# Fitting a minibinder to a TfoX/Sxy family protein

How can a small helical protein cover a surface where oily methionines lie among positively charged lysines and arginines? Burying nonpolar side chains is usually favorable, but taking water away from a charge is costly unless a polar partner replaces it. That is the problem posed by this target, a TfoX/Sxy family protein from Bacteroidota.

Target sequence: MALNEKLMARVRELIAAEQYEAAEKKMFGGCCFMVNDKMCVCVRDSHIMVRLDPAGVDEALELPGASQMVMNGRTMTGYVYVDESALGTKKQLAWWVSRALAFNHLARSSKQKKK

Starting binder, 63 residues: SERIVARLMELFYKYSGEEGVRALKEYLSNYTSSEEEKQNAVDLLKSDPEGAAPGLLFAMMNQ

Predicted starting complex, target first:
């Protein structure tokens, strides 16, 4: 499975522009961008998946190409798929990446807290 | 692919430590020969347990 390197580069640039660093975990035809040791944005051949603040999901799902992840009949609230066809402009992609980064900053891993 | 991800989560958490890692990698060998991909799946499970199932499901959509 070929990676969507153009989409990955666009995501990488946007994360860097907001002054975050991401580790890129490539697996099974996709790449998960890890920020603060947590999954932030994942890229596949023609889609991204973003992790969003649950409070913002209803607004996000009104945008073209967006759909809610469901697993085993359960809504995975906050995990939203977006078709690349809806990400053609920098503004479109940045809308998603900025919100994923904002939530990632709030959703720190438990390992980052010291007792 | 939901079934595959459910099995991965079961294997990783059923066994402690290195046994869980070994079991998960053995199962993933049915879907990839890349040690990098198997290790990245392990890394995701360890660093972001909450996001691991969604992340793996997305990564394995065609499996």
């Amino acid at each position: 499975m070929a990676l969507n390197e153009k989409l990955m580069a666009r995501v990488r640039e946007l994360i860097a522009a907001e002054q975050y660093e991401a580790a890129e975990k490539k697996m099974f035809g996709g790449c998960c961008f890890m920020v603060n040791d947590k999954m932030c944005v994942c890229v596949r051949d023609s889609h991204i998946m973003v992790r969003l603040d649950p409070a913002g999901v209803d607004e996000a799902l009104e945008l073209p190409g967006a759909s809610q992840m469901v697993m085993n009949g359960r809504t995975m609230t906050g995990y939203v798929y977006v078709d690349e066809s809806a990400l053609g402009t920098k503004k479109q992609l940045a809308w998603w990446v900025s919100r994923a980064l904002a939530f990632n900053h709030l959703a720190r891993s438990s390992k980052q807290k010291k007792k | 692919s939901e079934r595959i991800v459910a099995r991965l989560m079961e294997l990783f958490y059923k066994y402690s430590g290195e046994e869980g890692v070994r079991a998960l990698k053995e199962y993933l060998s049915n879907y990839t020969s890349s040690e990098e991909e198997k290790q990245n799946a392990v890394d995701l499970l360890k660093s972001d347990p909450e996001g691991a199932a969604p992340g793996l499901l997305f990564a394995m959509m065609n499996q």

All structures and binding effects described here are computed predictions, and none has been measured. Each trial mutates the incumbent, the best design so far, and is compared with it.

## Trial 1: D43E and M61K

Q: What happens when D43E lengthens an acid in helix 3 and M61K adds a charge near the binder's C-terminus?

A: The design ranks higher, and both mutations are carried forward. Glu43 keeps the salt bridge to target Lys25, and Lys61 lies against target Arg44 as methionine did. Binder Ala59 loses its packing with target Met27. These contacts do not explain the gain, and neither mutation can be credited alone.

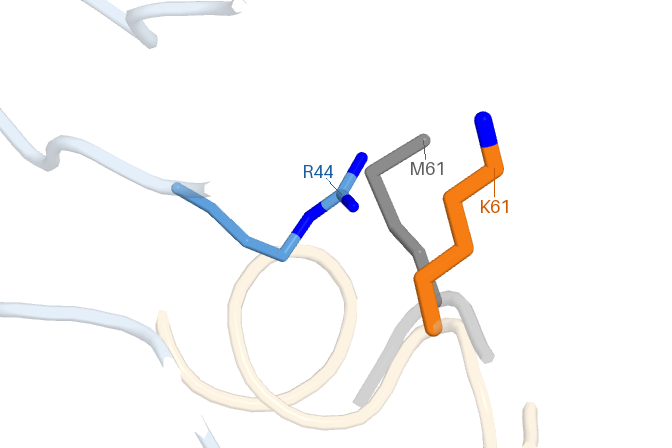
M61K beside target Arg44, with the old side chain gray, the new one orange and the target blue. Dashes in these pictures mark polar contacts in a single prediction; a bond that most other predictions lack is treated as absent in the text.

## Trial 2: N40D and L44W

Q: How does helix 3 take an acid, N40D, together with an aromatic ring, L44W?

A: The modelled interface deteriorates sharply. In the incumbent, Asn40 hydrogen-bonds to the backbone of target Lys26, and Leu44 rests on target Met27 and Met34. The variant cannot be placed reliably on the target. Tryptophan may be too bulky, or aspartate may fail to replace the amide as a hydrogen-bond donor.

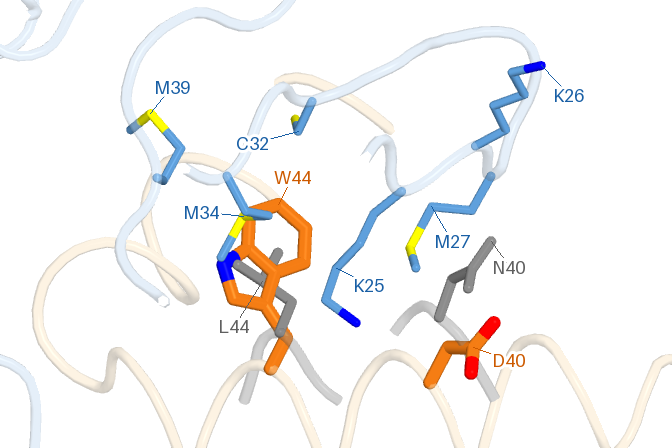
L44W and N40D near target Lys25, Lys26, Met27 and Met34.

## Trial 3: E2F and M60W

Q: What do two new aromatics do, E2F in helix 1 and M60W in helix 4?

A: This variant is expected to be a weaker binder. Phe2 contacts target Met71 and Asn72 but lacks glutamate's hydrogen bond to the Asn72 backbone. Trp60 meets target Phe28, as methionine did. The missing hydrogen bond is a plausible cost, although the larger residue at 60 may contribute.

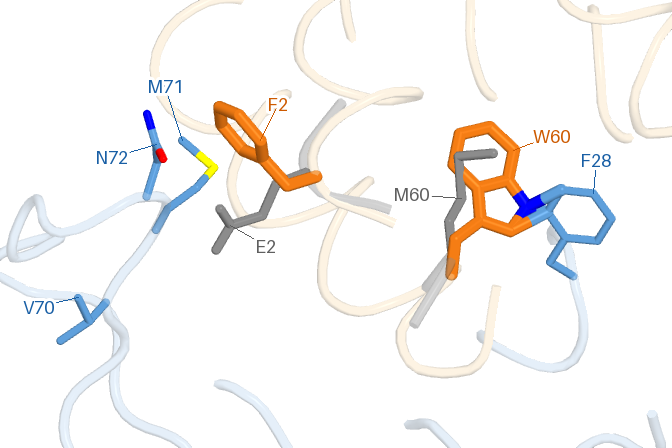
E2F and M60W with target Phe28, Met71 and Asn72.

## Trial 4: P49L and L56G

Q: What follows from P49L and L56G, both in helix 4?

A: The design ranks far lower, and no dependable binding arrangement emerges. Binder Pro49 has no lasting target contact in the incumbent, and Leu56 only grazes target Met27. The damage may therefore be internal, since proline often suits the start of a helix and glycine tends to destabilize its middle.

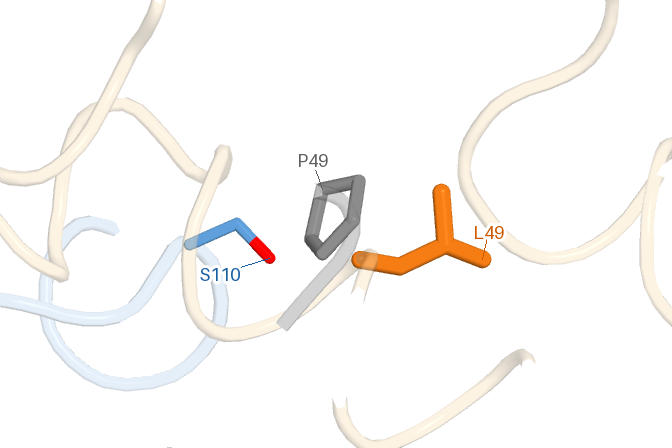
P49L near target Ser110, with the variant overlaid on the incumbent's pose.

## Trial 5: L44I and L57M

Q: Does it matter if L44I and L57M exchange two interface leucines for other nonpolar residues?

A: The ranking is about the same, so the incumbent stays. Ile44 adds target Lys25 and Cys32 to leucine's partners, while Met57 remains on target Met69 and Met71. Binder Leu56 and Ala59 also settle against target Met27. Extra contacts need not bring an advantage.

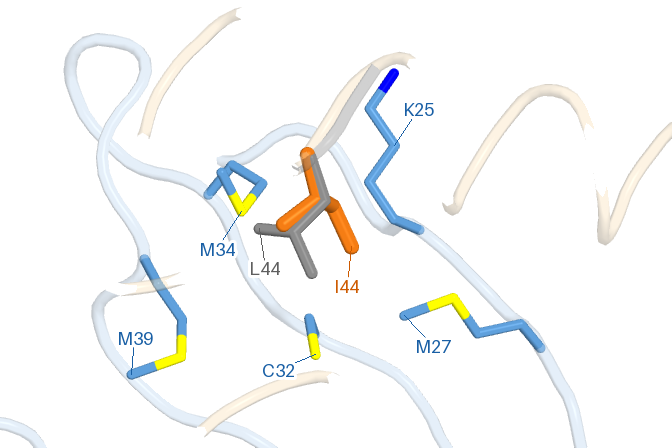
L44I among target Lys25, Met27, Cys32 and Met34.

## Trial 6: A53R and A59I

Q: What comes of enlarging two alanines in helix 4 through A53R and A59I?

A: The modelled interface improves, and this variant becomes the incumbent. Arg53 extends alanine's contact with target Met71 to Met76. Where Ala59 only skimmed the surface, Ile59 nestles against target Met27, Phe28, Gly30 and Cys32, with a backbone hydrogen bond to target Arg44.

Filling this largely nonpolar space may outweigh two lost contacts, binder Phe58 with target Tyr81 and binder Lys61 with target Arg44. The contribution of Ile59 cannot be separated from that of Arg53.

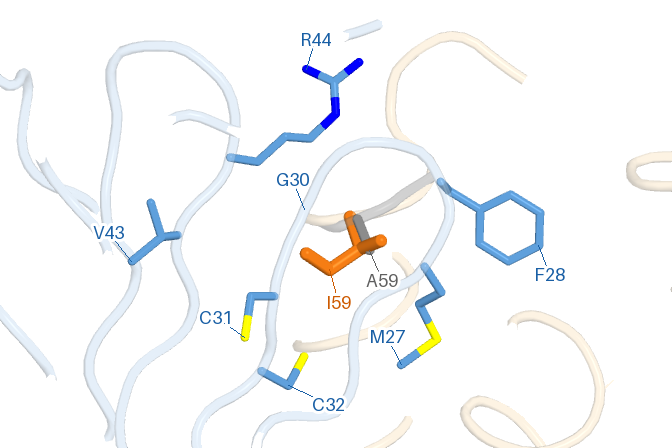
A59I with target Met27, Phe28, Gly30, Cys32 and Arg44.

## Trial 7: E43D and L44M

Q: How do the neighboring helix 3 mutations E43D and L44M fare?

A: Predicted binding is essentially unchanged, and neither is kept. The shorter acid still pairs with target Lys25. Met44 retains target Met27 and Met34 and adds Cys32, while binder Phe58 regains target Tyr81. Either acid appears adequate at position 43.

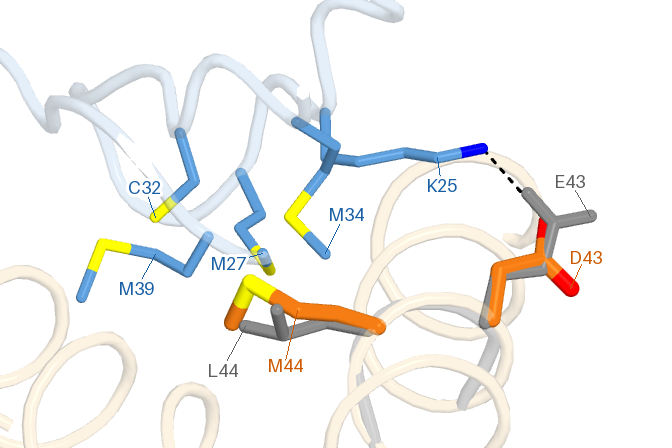
L44M and E43D beside target Lys25, Met27, Cys32 and Met34.

## Trial 8: A41M and Q63Y

Q: What is the effect of A41M in helix 3 with Q63Y at the binder's end?

A: The variant ranks lower. Ala41 only brushed target Met27, whereas Met41 lies against both Met27 and Phe28. Tyr63 contacts that same phenylalanine, as glutamine did. The contacts offer no clear explanation, though crowding around target Phe28 is possible.

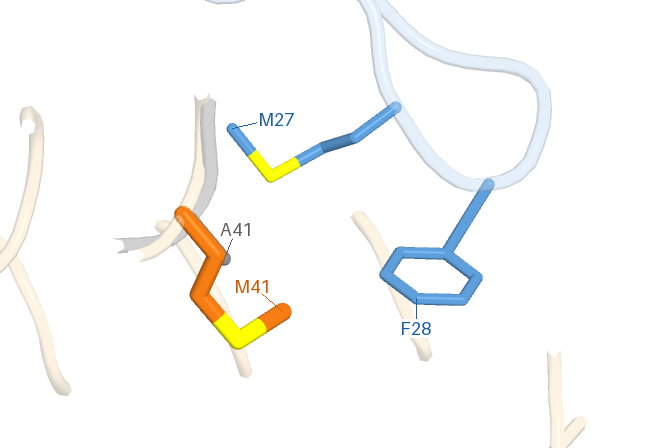
A41M next to target Met27 and Phe28.

## Trial 9: A41V and G55A

Q: What about two small enlargements, A41V in helix 3 and G55A in helix 4?

A: The modelled interface holds about level, leaving the incumbent in place. Glancing contacts become steadier, Val41 with target Met27 and Ala55 with target Met39, and binder Tyr31 reaches target Phe28. There seems to be room for these additions but little reward.

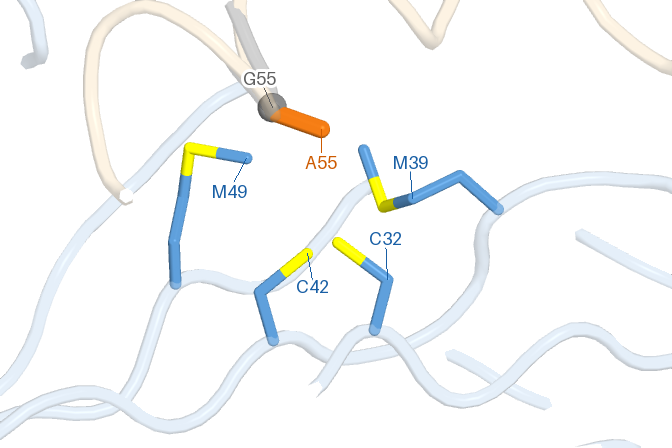
G55A with target Cys32, Met39, Cys42 and Met49.

## Trial 10: A41V and F58E

Q: What if A41V is paired with F58E, an acid in place of a ring in helix 4?

A: The result is expected to be a much weaker binder. Val41 again meets target Met27. Phe58 lay across target strand residues Cys42, Val43, Arg44, His47, Ile48 and Met49. Glu58 gives up the nonpolar partners, forming a salt bridge with target Arg44 and hydrogen bonds to His47 and Tyr81.

Since A41V is tolerated in trial 9, F58E is the likelier cause. Its polar bonds apparently cannot repay the lost packing.

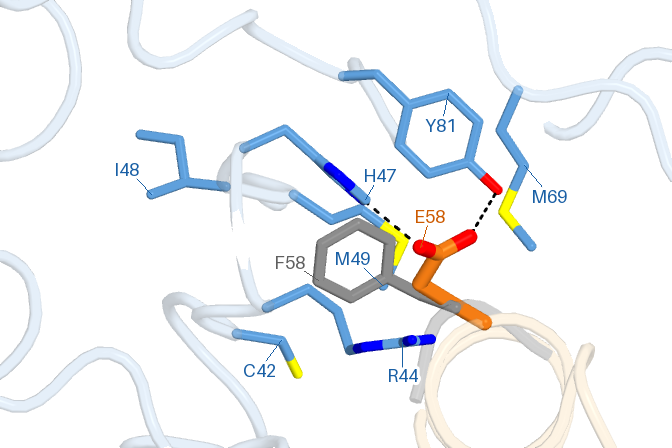
F58E among target Cys42, Arg44, His47, Met49 and Tyr81.

## Trial 11: L44I and N62I

Q: How does L44I perform alongside N62I in the binder's tail?

A: The design ranks lower. Ile44 gains target Lys25 and Cys32, as in trial 5. Asn62 lightly touched target Met1 and Arg44, while Ile62 finds no consistent partner. An exposed nonpolar side chain may be the cost, but Ile44 could also fit differently now that binder Ile59 is present.

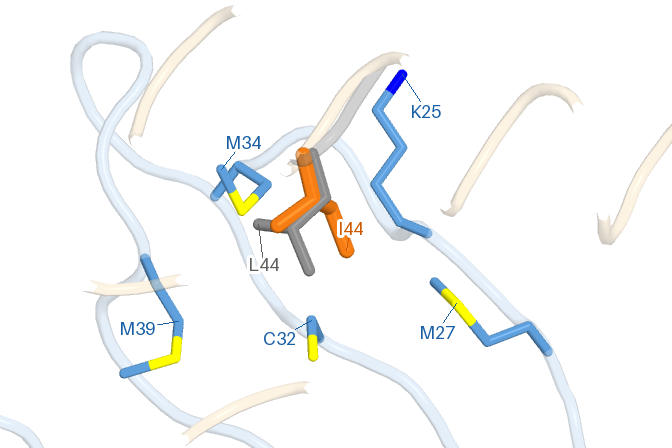
L44I with target Lys25, Met27, Cys32, Met34 and Met39.

## Trial 12: F58M and N62S

Q: What happens with a flexible nonpolar chain, F58M, and a small polar one, N62S?

A: The modelled interface deteriorates greatly. Met58 keeps all of phenylalanine's partners and adds target Tyr81, and Ser62 gains a hydrogen bond to target Arg44. The contacts alone do not account for the drop. A flat, rigid ring may fill this site better than methionine, although N62S could share the blame.

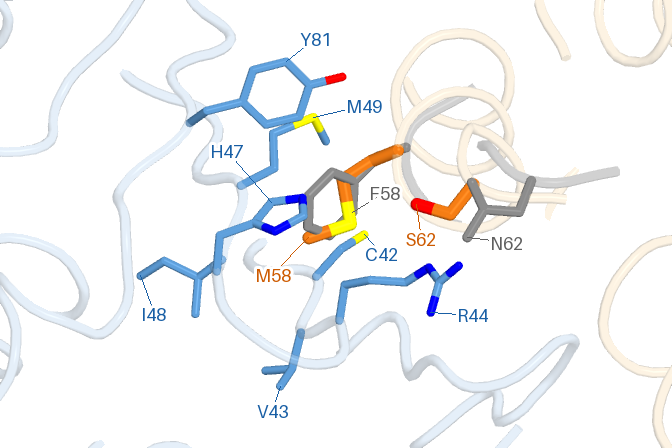
F58M and N62S near target Cys42, Arg44, His47, Met49 and Tyr81.

## Trial 13: F58T and N62E

Q: How do the same positions respond to F58T and N62E?

A: This variant ranks far lower. Thr58 trades the ring's partners for target Tyr81 alone. Glu62 forms a salt bridge with target Arg44 but sits near the like charge of target Asp45. The binder shifts, losing its links from Glu2, Thr32 and Glu43 to target Asn72, Phe28 and Lys25, respectively. This is consistent with Phe58 acting as an anchor.

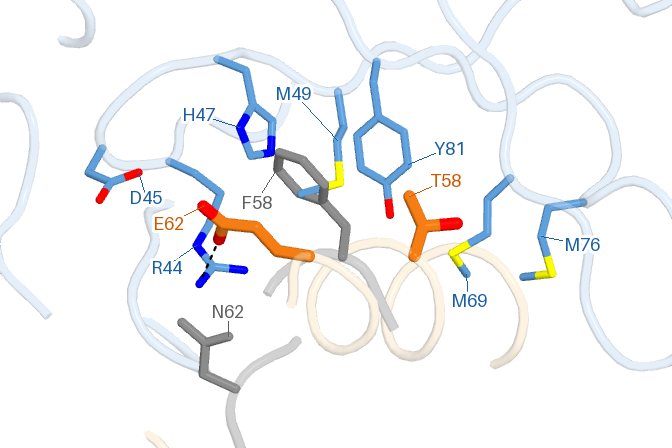
F58T and N62E with target Arg44, Asp45, His47 and Tyr81.

## Trial 14: E2D and G51A

Q: What results when E2D shortens an acid and G51A adds a methyl group to helix 4?

A: Weaker binding is expected. Asp2 loses glutamate's contact with target Met71 and its hydrogen bond to the Asn72 backbone. Ala51 presses on target Met39 and Tyr79, which glycine scarcely reached, while binder Arg53 and Pro54 lose target Met76 and Met49, respectively. The acid may be too short, or the methyl may nudge the helix away.

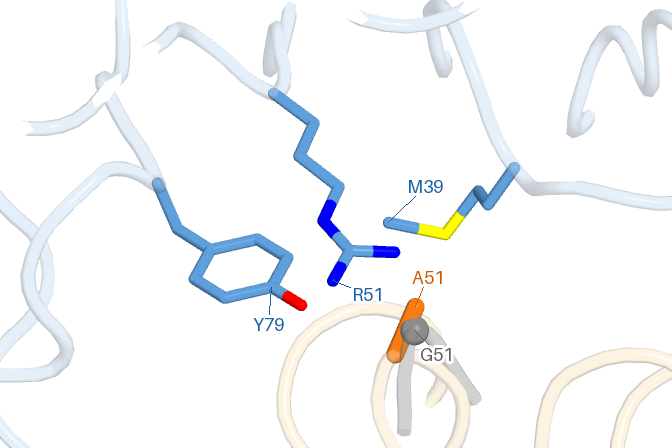
G51A beside target Met39, Arg51 and Tyr79.

## Trial 15: P54L and L57V

Q: Does reshaping the nonpolar face of helix 4 with P54L and L57V make a difference?

A: The variant ranks about level with the incumbent and is not adopted. Leu54 keeps target Met76 and Tyr79, exchanging Met49 for Met69 and Met71. Val57 contacts those last two, as leucine did. The target's flexible methionines may accommodate several shapes here.

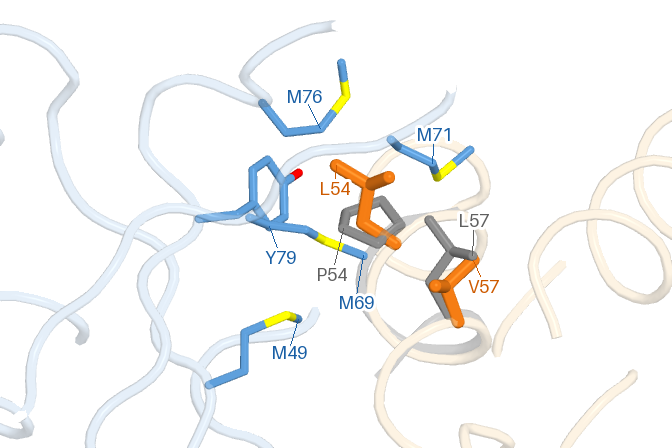
P54L and L57V among target Met49, Met69, Met71, Met76 and Tyr79.

## Trial 16: D48R and L57I

Q: What comes of a charge reversal in the loop before helix 4, D48R, combined with L57I?

A: Predicted binding is much weaker, with no trustworthy placement on the target. The incumbent's Asp48 touches target Lys38, hydrogen-bonds to the Met39 backbone and forms a salt bridge with Arg51. Arginine would bring a positive charge beside two others. That seems the likelier problem, since position 57, facing target Met69 and Met71, tolerates other nonpolar residues in trials 5 and 15.

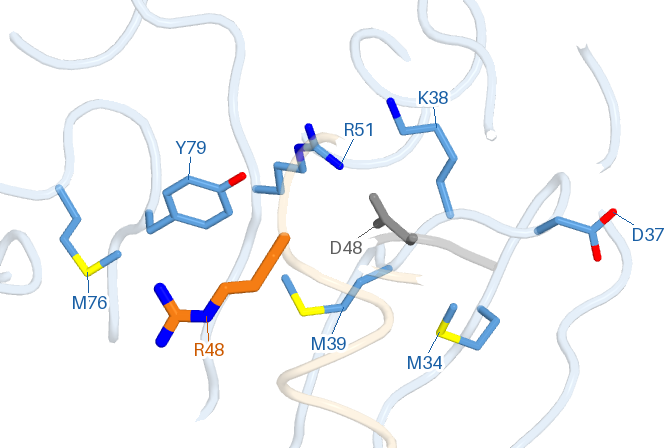
D48R near target Lys38, Met39 and Arg51, with the variant overlaid on the incumbent's pose.

## The design with D43E, A53R, A59I and M61K

The best design overall comes from trial 6 and includes the mutations of trial 1. It ranks far higher than the start, and its interface is predicted with confidence.

Final sequence: SERIVARLMELFYKYSGEEGVRALKEYLSNYTSSEEEKQNAVELLKSDPEGARPGLLFIMKNQ

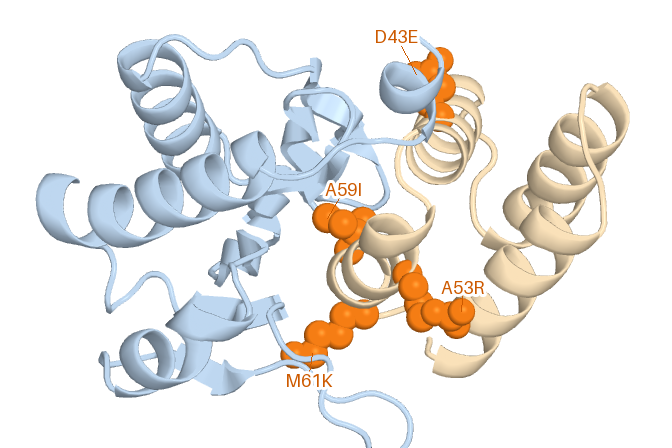
The whole final complex, with the target pale blue, the binder pale orange and side chains that differ from the start as orange spheres.

## What this target wants from a binder

The predictions favor a nonpolar face on helix 4, with Phe58 lying across the target's strands. Every variant replacing that ring ranks far lower, although each carries a second mutation. Ile59 against target Met27 and Cys32 is favored jointly with Arg53 against target Met71 and Met76. Binder positions 44, 54 and 57 appear to suit medium-sized nonpolar side chains.

Around this core, the predictions favor binder acids facing target bases: glutamate or aspartate at 43 for Lys25, and Asp48 and Glu50 for Arg51. They also favor keeping binder Glu2 and Asn40, which hydrogen-bond to the target's backbone.

Judging from paired mutations, the changes to avoid are a positive charge at binder position 48, a bulky ring at 44, glycine at 56 and extra bulk around target Phe28. A new hydrogen bond or salt bridge is not expected to compensate for giving up the central aromatic ring.